The target is a ribosomal protein eL8/eL30/eS12/Gadd45 domain-containing protein from Veillonellaceae.

Here is its sequence: MTLEELKDSDFVVGMKETERAIEKREASAVFIASDCDERISAPLLSACQASDIPAIQEFTKKEIGRACGIKVKAAAAAVLKKR

And here is our starting antibody Fv, with each chain numbered sequentially: VH: EVQLVQSGAEVKKPGASVKVSCKASGYTFTHMHMHWVRQAPGQGLEWIGGIIIIAGMTIYRRKFQGRVTMTADTSTSTVYMELSSLRSEDTAVYYCARLMLGDDEYWGQGTLVTVSS VL: DVQVTQSPSSLSASVGDRVTITCRSSQSLTDILGENDLSWYLHKPGKAPQLLIYEGSKRASGVPDRFSGSGSGTDFTLTISSLQPEDFATYYCMQSLEYPLTFGQGTKVEIK

Co-folded model of the target and the binder:
């Protein structure tokens, strides 16, 4: 999944929002920043694997934040299932 | 050509509330993240908070928590900021702005809110 | 919260002068890739703020090249290499490392 697909999707942005989307089974894909501390990114990656959610890890916090249209770099974002 | 057009000036008494609107055009509204910034007379710029419209997520500066509410109406492409329990120090020009990483940002024209006894 | 403080609070200068404004942050605004979460704005009464510099040193589209930003870590500088009559205004730095977004107190540049 590309940053353009993230930008054009229904998404949430931020670690807490992404974690909640995974827990509620609302996420169809998750972006995890490639430049995030592993202690922060590893639990999120594990949650994605446990829920069989694709995790995209090739983009930086800046790239994710920019795709989501915010002023602050973002460690994570989740693409929401339609509806 | 993105444009942010704000509602007109307001005069309020202490204790009242004000609701400022910011109508967006030229962009897909649900993918906009709207911020509010104010400037009181003789003071600097102060960020109030913002709304991530697609997520319905709001982030407020702590000093405004409990007095500010930001909402969006996707049917009219309009964001609102409501500030309650107004005081004289809330007299300011209020700006809506689309702020993002990089240099692609847009500001509304500003709305003067005057709070006087 | 991250705080940013500008110096000086005001200055007077003549057309053609070199002007330097500093911004100091309570935390480093430079990430591991060397990118800075610091912007500079120009603000005139009755107008919306105008972005001049983003990411510490990058000029926004349409901004004259007499404006430049420099610095890293906690210390940042806006330089106007040759002050023009339209440049008298109040200048603000803003950090975007984290929410809440915070501005410096402003630097008013007055023409002598």

Every structure and outcome that follows is computed rather than measured.

We begin with heavy p.His33Ala/p.Leu101Ala, and predicted binding is greatly reduced. In the starting design, heavy His33 hydrogen-bonds to the backbone of target Cys68 and Gly69, while heavy Leu101 nestles between the target's Lys62–Arg66 helix and Lys71–Lys73 loop. The mutant cannot be placed reliably, and we cannot yet separate the two substitutions.

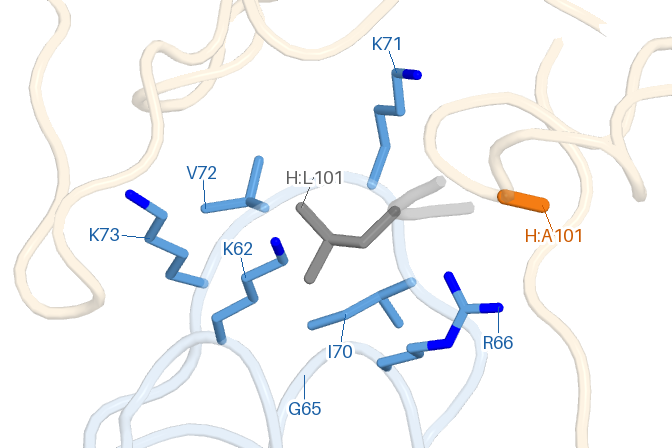
Heavy p.Leu101Ala is overlaid on the earlier pose, old side chain gray and new orange, with target residues including Lys62, Arg66 and Lys71 in blue. The close-ups each come from a single predicted structure, whose polar contacts are dashed; the text goes by what most predictions agree on, which may be fewer bonds.

Next, heavy p.Ala55Gln/light p.Glu35Arg ranks far worse than the start, our current lead. Heavy Ala55 only grazes the target, but light Glu35 forms a salt bridge with target Lys62. Arginine could turn that attraction into repulsion, although we have no dependable structure and glutamine may contribute.

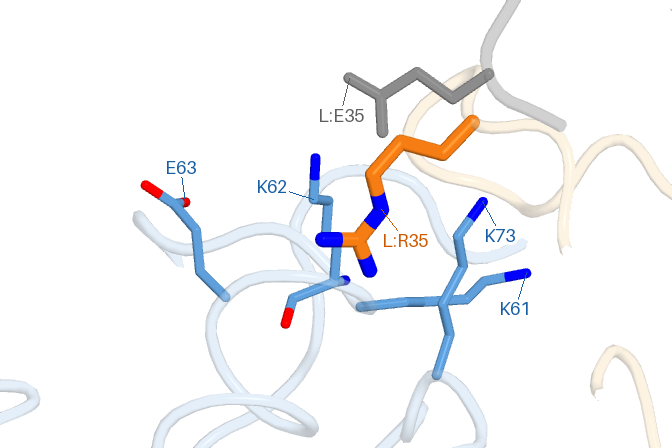
Light p.Glu35Arg is overlaid near target Lys62 and Lys73.

Now take heavy p.Leu101Ala alone. It is expected to be a much weaker binder. Its placement is uncertain, but a methyl group presumably cannot fill the space leucine occupies between the target's helix and loop. This loss could suffice to explain our first mutant.

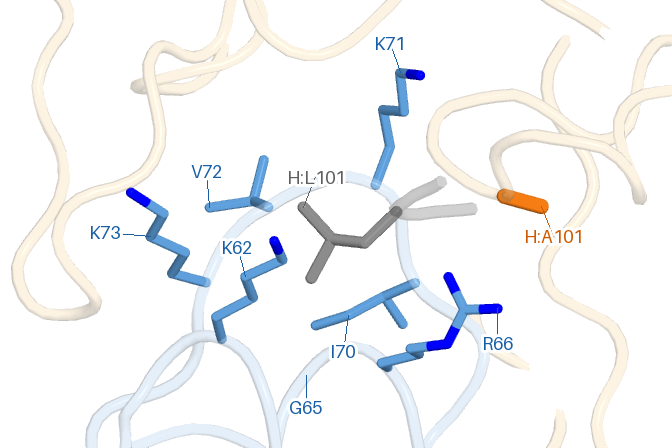
Heavy p.Leu101Ala is superimposed among target Lys62, Arg66 and Lys71.

Heavy p.Leu99Glu/p.Met100Tyr is predicted to be very harmful. In the current lead, heavy Leu99 rests against target Lys71, and heavy Met100 against target Gly69 and Ile70. Burying a charge or fitting a rigid ring here may be costly, but no trustworthy model tells us which.

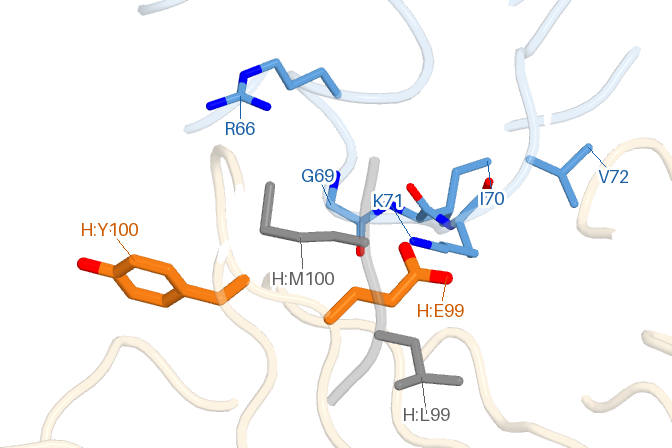
Heavy p.Leu99Glu/p.Met100Tyr is overlaid beside target Gly69, Ile70 and Lys71.

With heavy p.Leu99Trp, predicted binding is reduced. The new contacts are uncertain. Tryptophan is hydrophobic like leucine, so the likely problem is its bulk beside target Lys71.

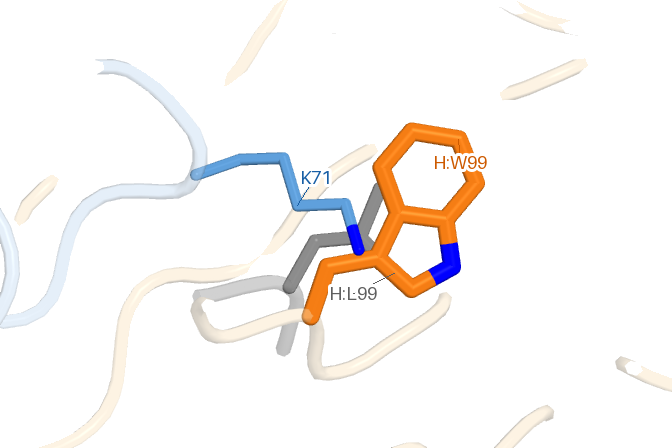
Heavy p.Leu99Trp appears with target Lys71.

Heavy p.Ile52Met/p.Gly102Glu is predicted to impair binding severely. Heavy Ile52 just brushes target Val13 and Ile70, as heavy Gly102 does target Arg66 and Lys71. Such faint contacts don't explain the result, and the mutant has no reliable pose.

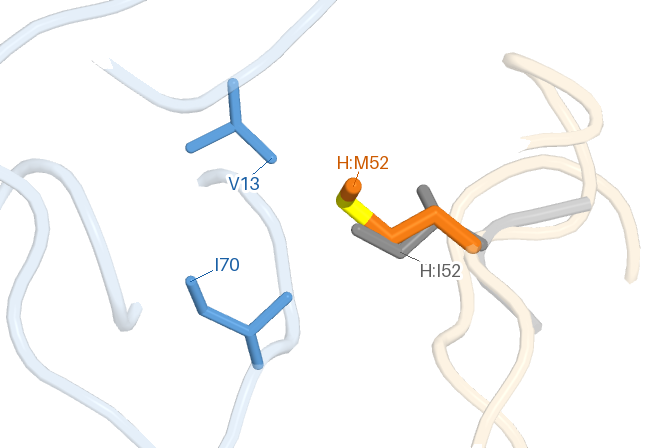
Heavy p.Ile52Met is superimposed near target Val13 and Ile70.

Over in CDR-L3, light p.Ser96Leu ranks far worse. The small serine lies against target Lys71, which is also flanked by light Met94 and light Leu101. Leucine may overcrowd that spot, though its actual position is unresolved.

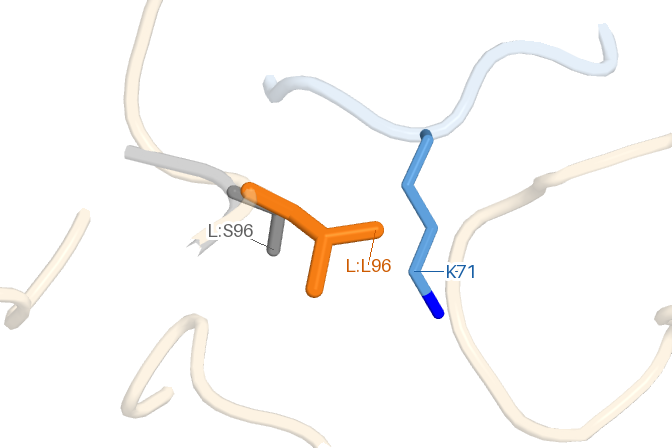
Light p.Ser96Leu is overlaid next to target Lys71.

What about light p.Ser96Asp/p.Glu98Gln? Predicted binding is sharply reduced. You might expect aspartate to suit target Lys71, but an enclosed carboxylate must shed water, which may cost more than it earns. Light Glu98, at the edge of target Val72, changes too, and we have no convincing pose to consult.

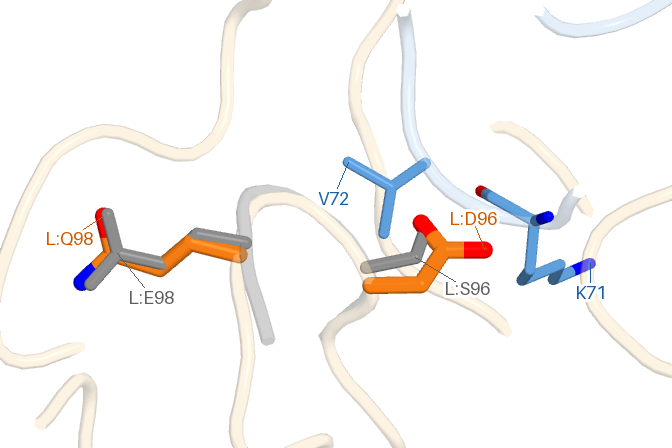
Light p.Ser96Asp/p.Glu98Gln is superimposed beside target Lys71 and Val72.

Light p.Asp37Leu/p.Glu98Val is expected to be a far weaker binder. Light Asp37 makes a salt bridge to target Lys73, which leucine cannot do. That seems likelier to matter than the marginal contact at light position 98, but the substitutions come together and the mutant's geometry is uncertain.

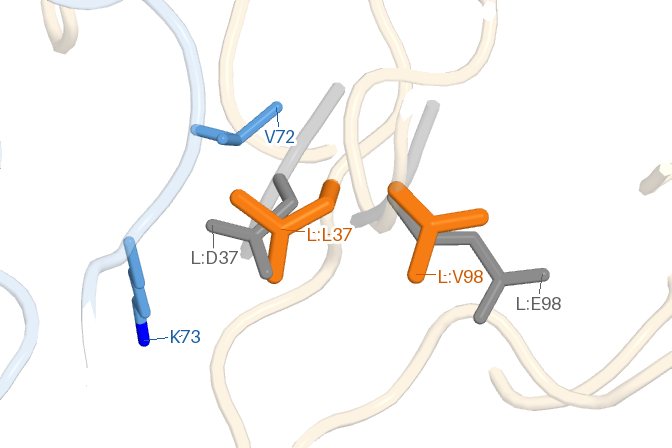
Light p.Asp37Leu/p.Glu98Val appears with target Val72 and Lys73.

Back in CDR-H3, heavy p.Leu101Asp is predicted to be harmful. The leucine is surrounded by positive target residues: Lys62, Arg66, Lys71 and Lys73. But these also have long hydrocarbon stems, and charge attraction probably cannot fully replace the lost packing. Again, no pose is dependable.

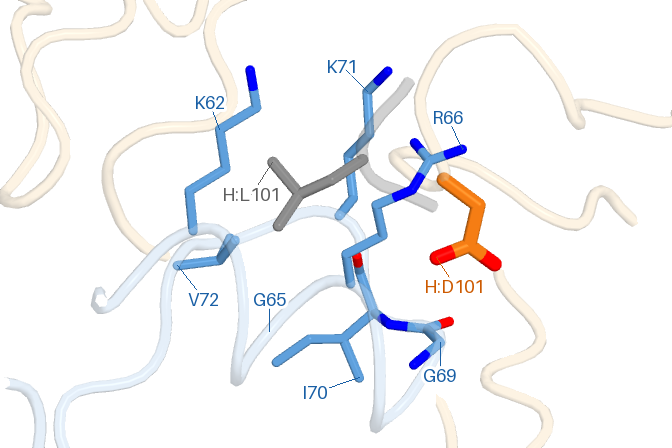
Heavy p.Leu101Asp is overlaid among target Lys62, Arg66 and Lys71.

With heavy p.Met100Val/p.Leu101Met, predicted binding is essentially unchanged. Heavy Val100 loses packing but keeps the backbone hydrogen bond to target Lys71. Heavy Met101 touches the same residues as leucine, though its backbone hydrogen bonds disappear, as does the salt bridge from heavy Glu105 to target Lys71. A long nonpolar replacement seems tolerable, but the start remains the current lead.

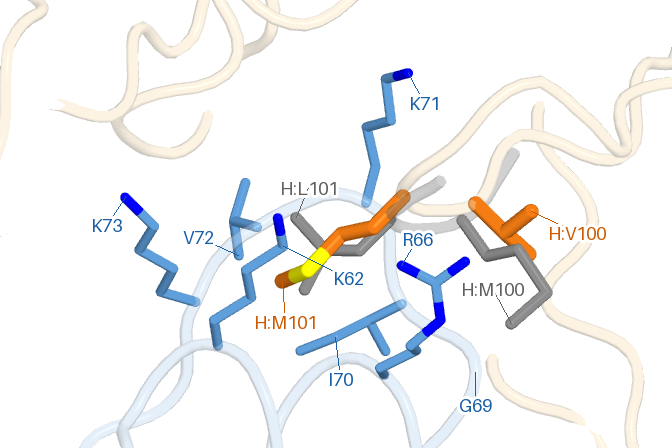
Heavy p.Met100Val/p.Leu101Met is shown with target Lys62, Arg66 and Gly69 through Lys73.

In CDR-L1, light p.Ile32Lys is predicted to improve binding. The isoleucine has no lasting target contact, whereas lysine just reaches target Asp37; elsewhere, heavy Ile54 loses touch with target Asp10. A positive charge near an acidic target loop plausibly helps, although the contact is slight. This mutant becomes the current lead.

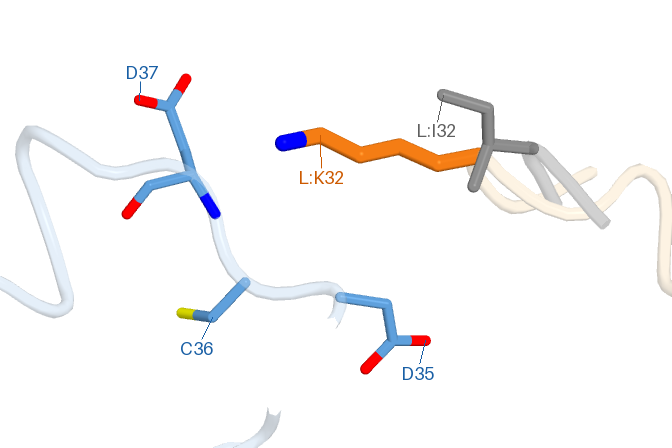
Light p.Ile32Lys appears with target Asp35, Cys36 and Asp37.

On that background, heavy p.Met57Leu/p.Met100Glu ranks far worse. Heavy Met57 lies across target Val12, Val13 and Glu17, and leucine holds none of those contacts. Heavy Glu100 keeps the backbone bond to target Lys71 but no longer leans on target Arg66. Either loss could be responsible.

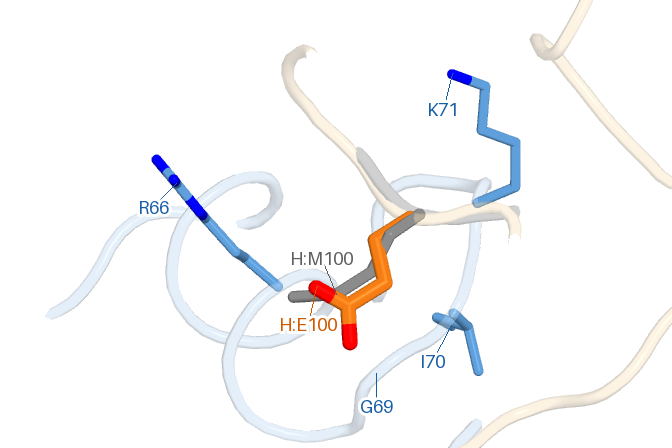
Heavy p.Met100Glu is shown with target Arg66, Gly69 and Lys71.

Heavy p.His33Ala/p.Met100Val is expected to be a much stronger binder. In the current lead, heavy His33 simply rests on target Ile70. Alanine instead makes a backbone-to-backbone hydrogen bond with target Gly69, perhaps because a smaller side chain lets the main chains approach. Heavy Val100 retains the bond to target Lys71, and light Lys32 gains contact with target Asp35.

We have met both substitutions before, each alongside a change to heavy Leu101 that may have masked a benefit. Neither is tested alone, so they share the credit, and both carry forward.

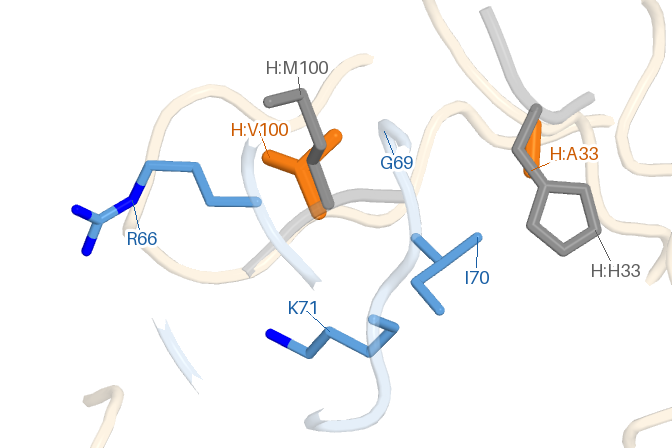
Heavy p.His33Ala/p.Met100Val appears with target Gly69, Ile70 and Lys71.

Heavy p.Ala55Leu/light p.Glu98Leu is predicted to be helpful. Where heavy Ala55 skims the target strand, leucine settles against target Val12 and Val13 and reaches helical Glu17. Heavy His31 shifts from target Lys7 and Asp8 to Ser9 and Phe11, and heavy Met32 meets target Gly69. Light position 98 still hardly touches target Val72, so the added strand packing is the likelier cause, though unproven. Both substitutions join the current lead.

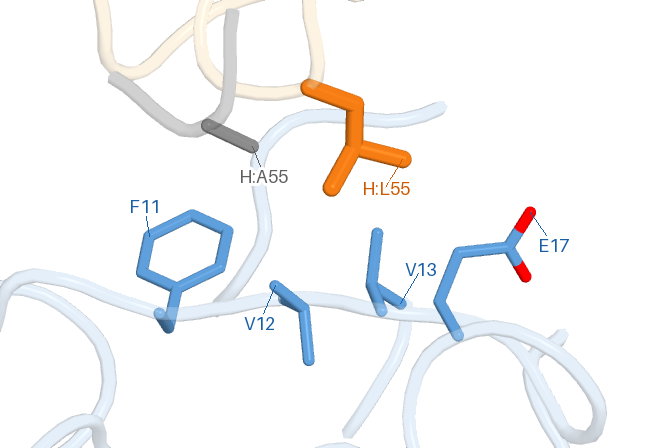
Heavy p.Ala55Leu is shown with target Phe11, Val12, Val13 and Glu17.

Now light p.Asp37Gln: predicted binding is greatly reduced. Glutamine still touches target Lys73, but the salt bridge is gone. Light Glu35 picks up a bridge to that lysine, apparently without compensating. This single substitution suggests that the charge matters at this particular position.

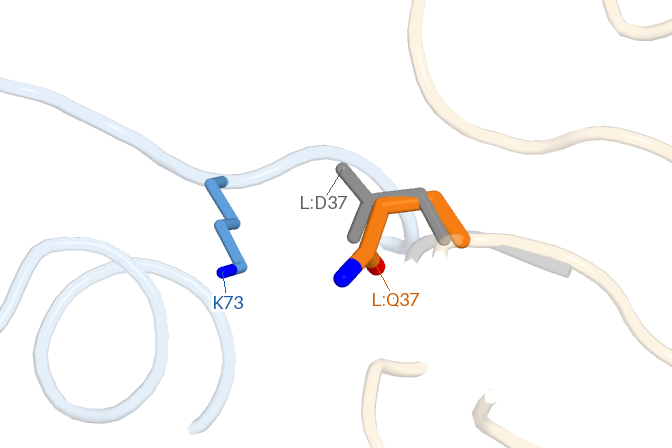
Light p.Asp37Gln appears beside target Lys73.

Heavy p.Leu55Val/light p.Tyr99Trp ranks worse. The shorter valine trades target Val12, Val13 and Glu17 for Asp10 and Phe11, and heavy His31 slips back to its earlier partners. Light Trp99 adds target Ile70 to tyrosine's contact with target Val72. Losing leucine's reach would explain the result, but tryptophan may share the blame.

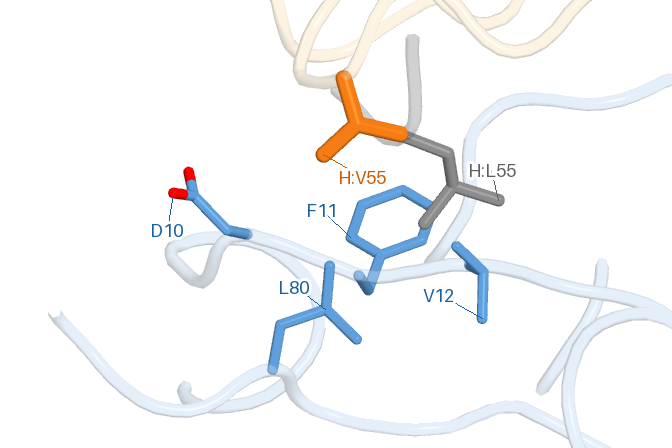
Heavy p.Leu55Val is shown near target Asp10, Phe11 and Val12, with the old binder laid onto the new pose.

Heavy p.Leu101Met/light p.Asp37Glu is predicted to impair binding. Methionine keeps most of leucine's contacts but loses target Gly65, while glutamate preserves the salt bridge to target Lys73. The chemistry is conserved, so shape or length may be at fault in either position.

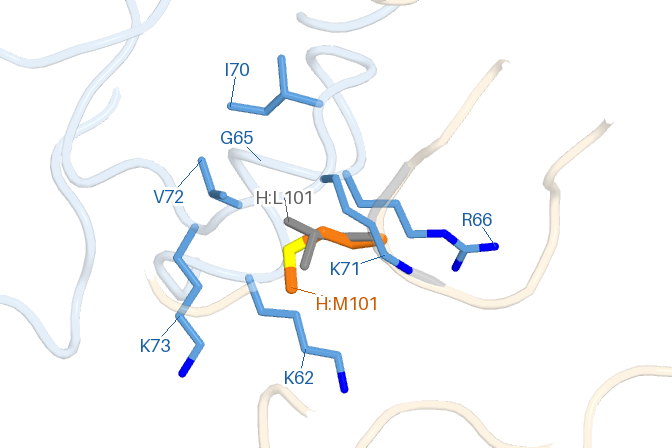
Heavy p.Leu101Met appears among target Lys62, Gly65, Arg66 and Lys73.

The best design overall therefore carries heavy p.His33Ala/p.Ala55Leu/p.Met100Val and light p.Ile32Lys/p.Glu98Leu. It ranks far better than the start, and its interface is confidently predicted.

Here is its sequence: VH: EVQLVQSGAEVKKPGASVKVSCKASGYTFTHMAMHWVRQAPGQGLEWIGGIIIILGMTIYRRKFQGRVTMTADTSTSTVYMELSSLRSEDTAVYYCARLVLGDDEYWGQGTLVTVSS VL: DVQVTQSPSSLSASVGDRVTITCRSSQSLTDKLGENDLSWYLHKPGKAPQLLIYEGSKRASGVPDRFSGSGSGTDFTLTISSLQPEDFATYYCMQSLLYPLTFGQGTKVEIK

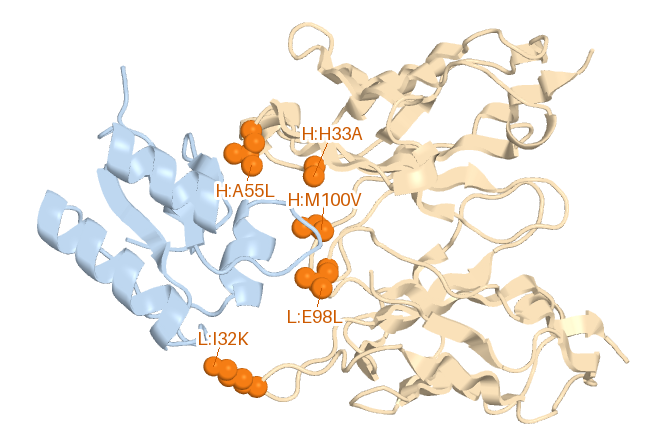
The whole final complex shows the target in pale blue and the binder in pale orange, with side chains that differ from the start as orange spheres.

So what does this target want? The predictions favor a long nonpolar side chain, preferably leucine, at heavy 101, between the target's helix and loop. They favor alanine at heavy 33 together with valine at heavy 100, whose backbones bond to target Gly69 and Lys71. Along the target's Phe11–Val13 strand and Glu17, they favor hydrophobic reach, with leucine at heavy 55 and methionine at heavy 57, though that evidence comes from paired substitutions.

From the light chain, they favor complementary charges: Asp37 for target Lys73, probably Glu35 for target Lys62, and Lys32 near the target's acidic loop.

What they tell us to avoid is removing those salt bridges, putting alanine or aspartate at heavy 101, and crowding target Lys71 with larger residues at heavy 99 or light 96. Around that lysine, a close fit appears to count for more than an added negative charge.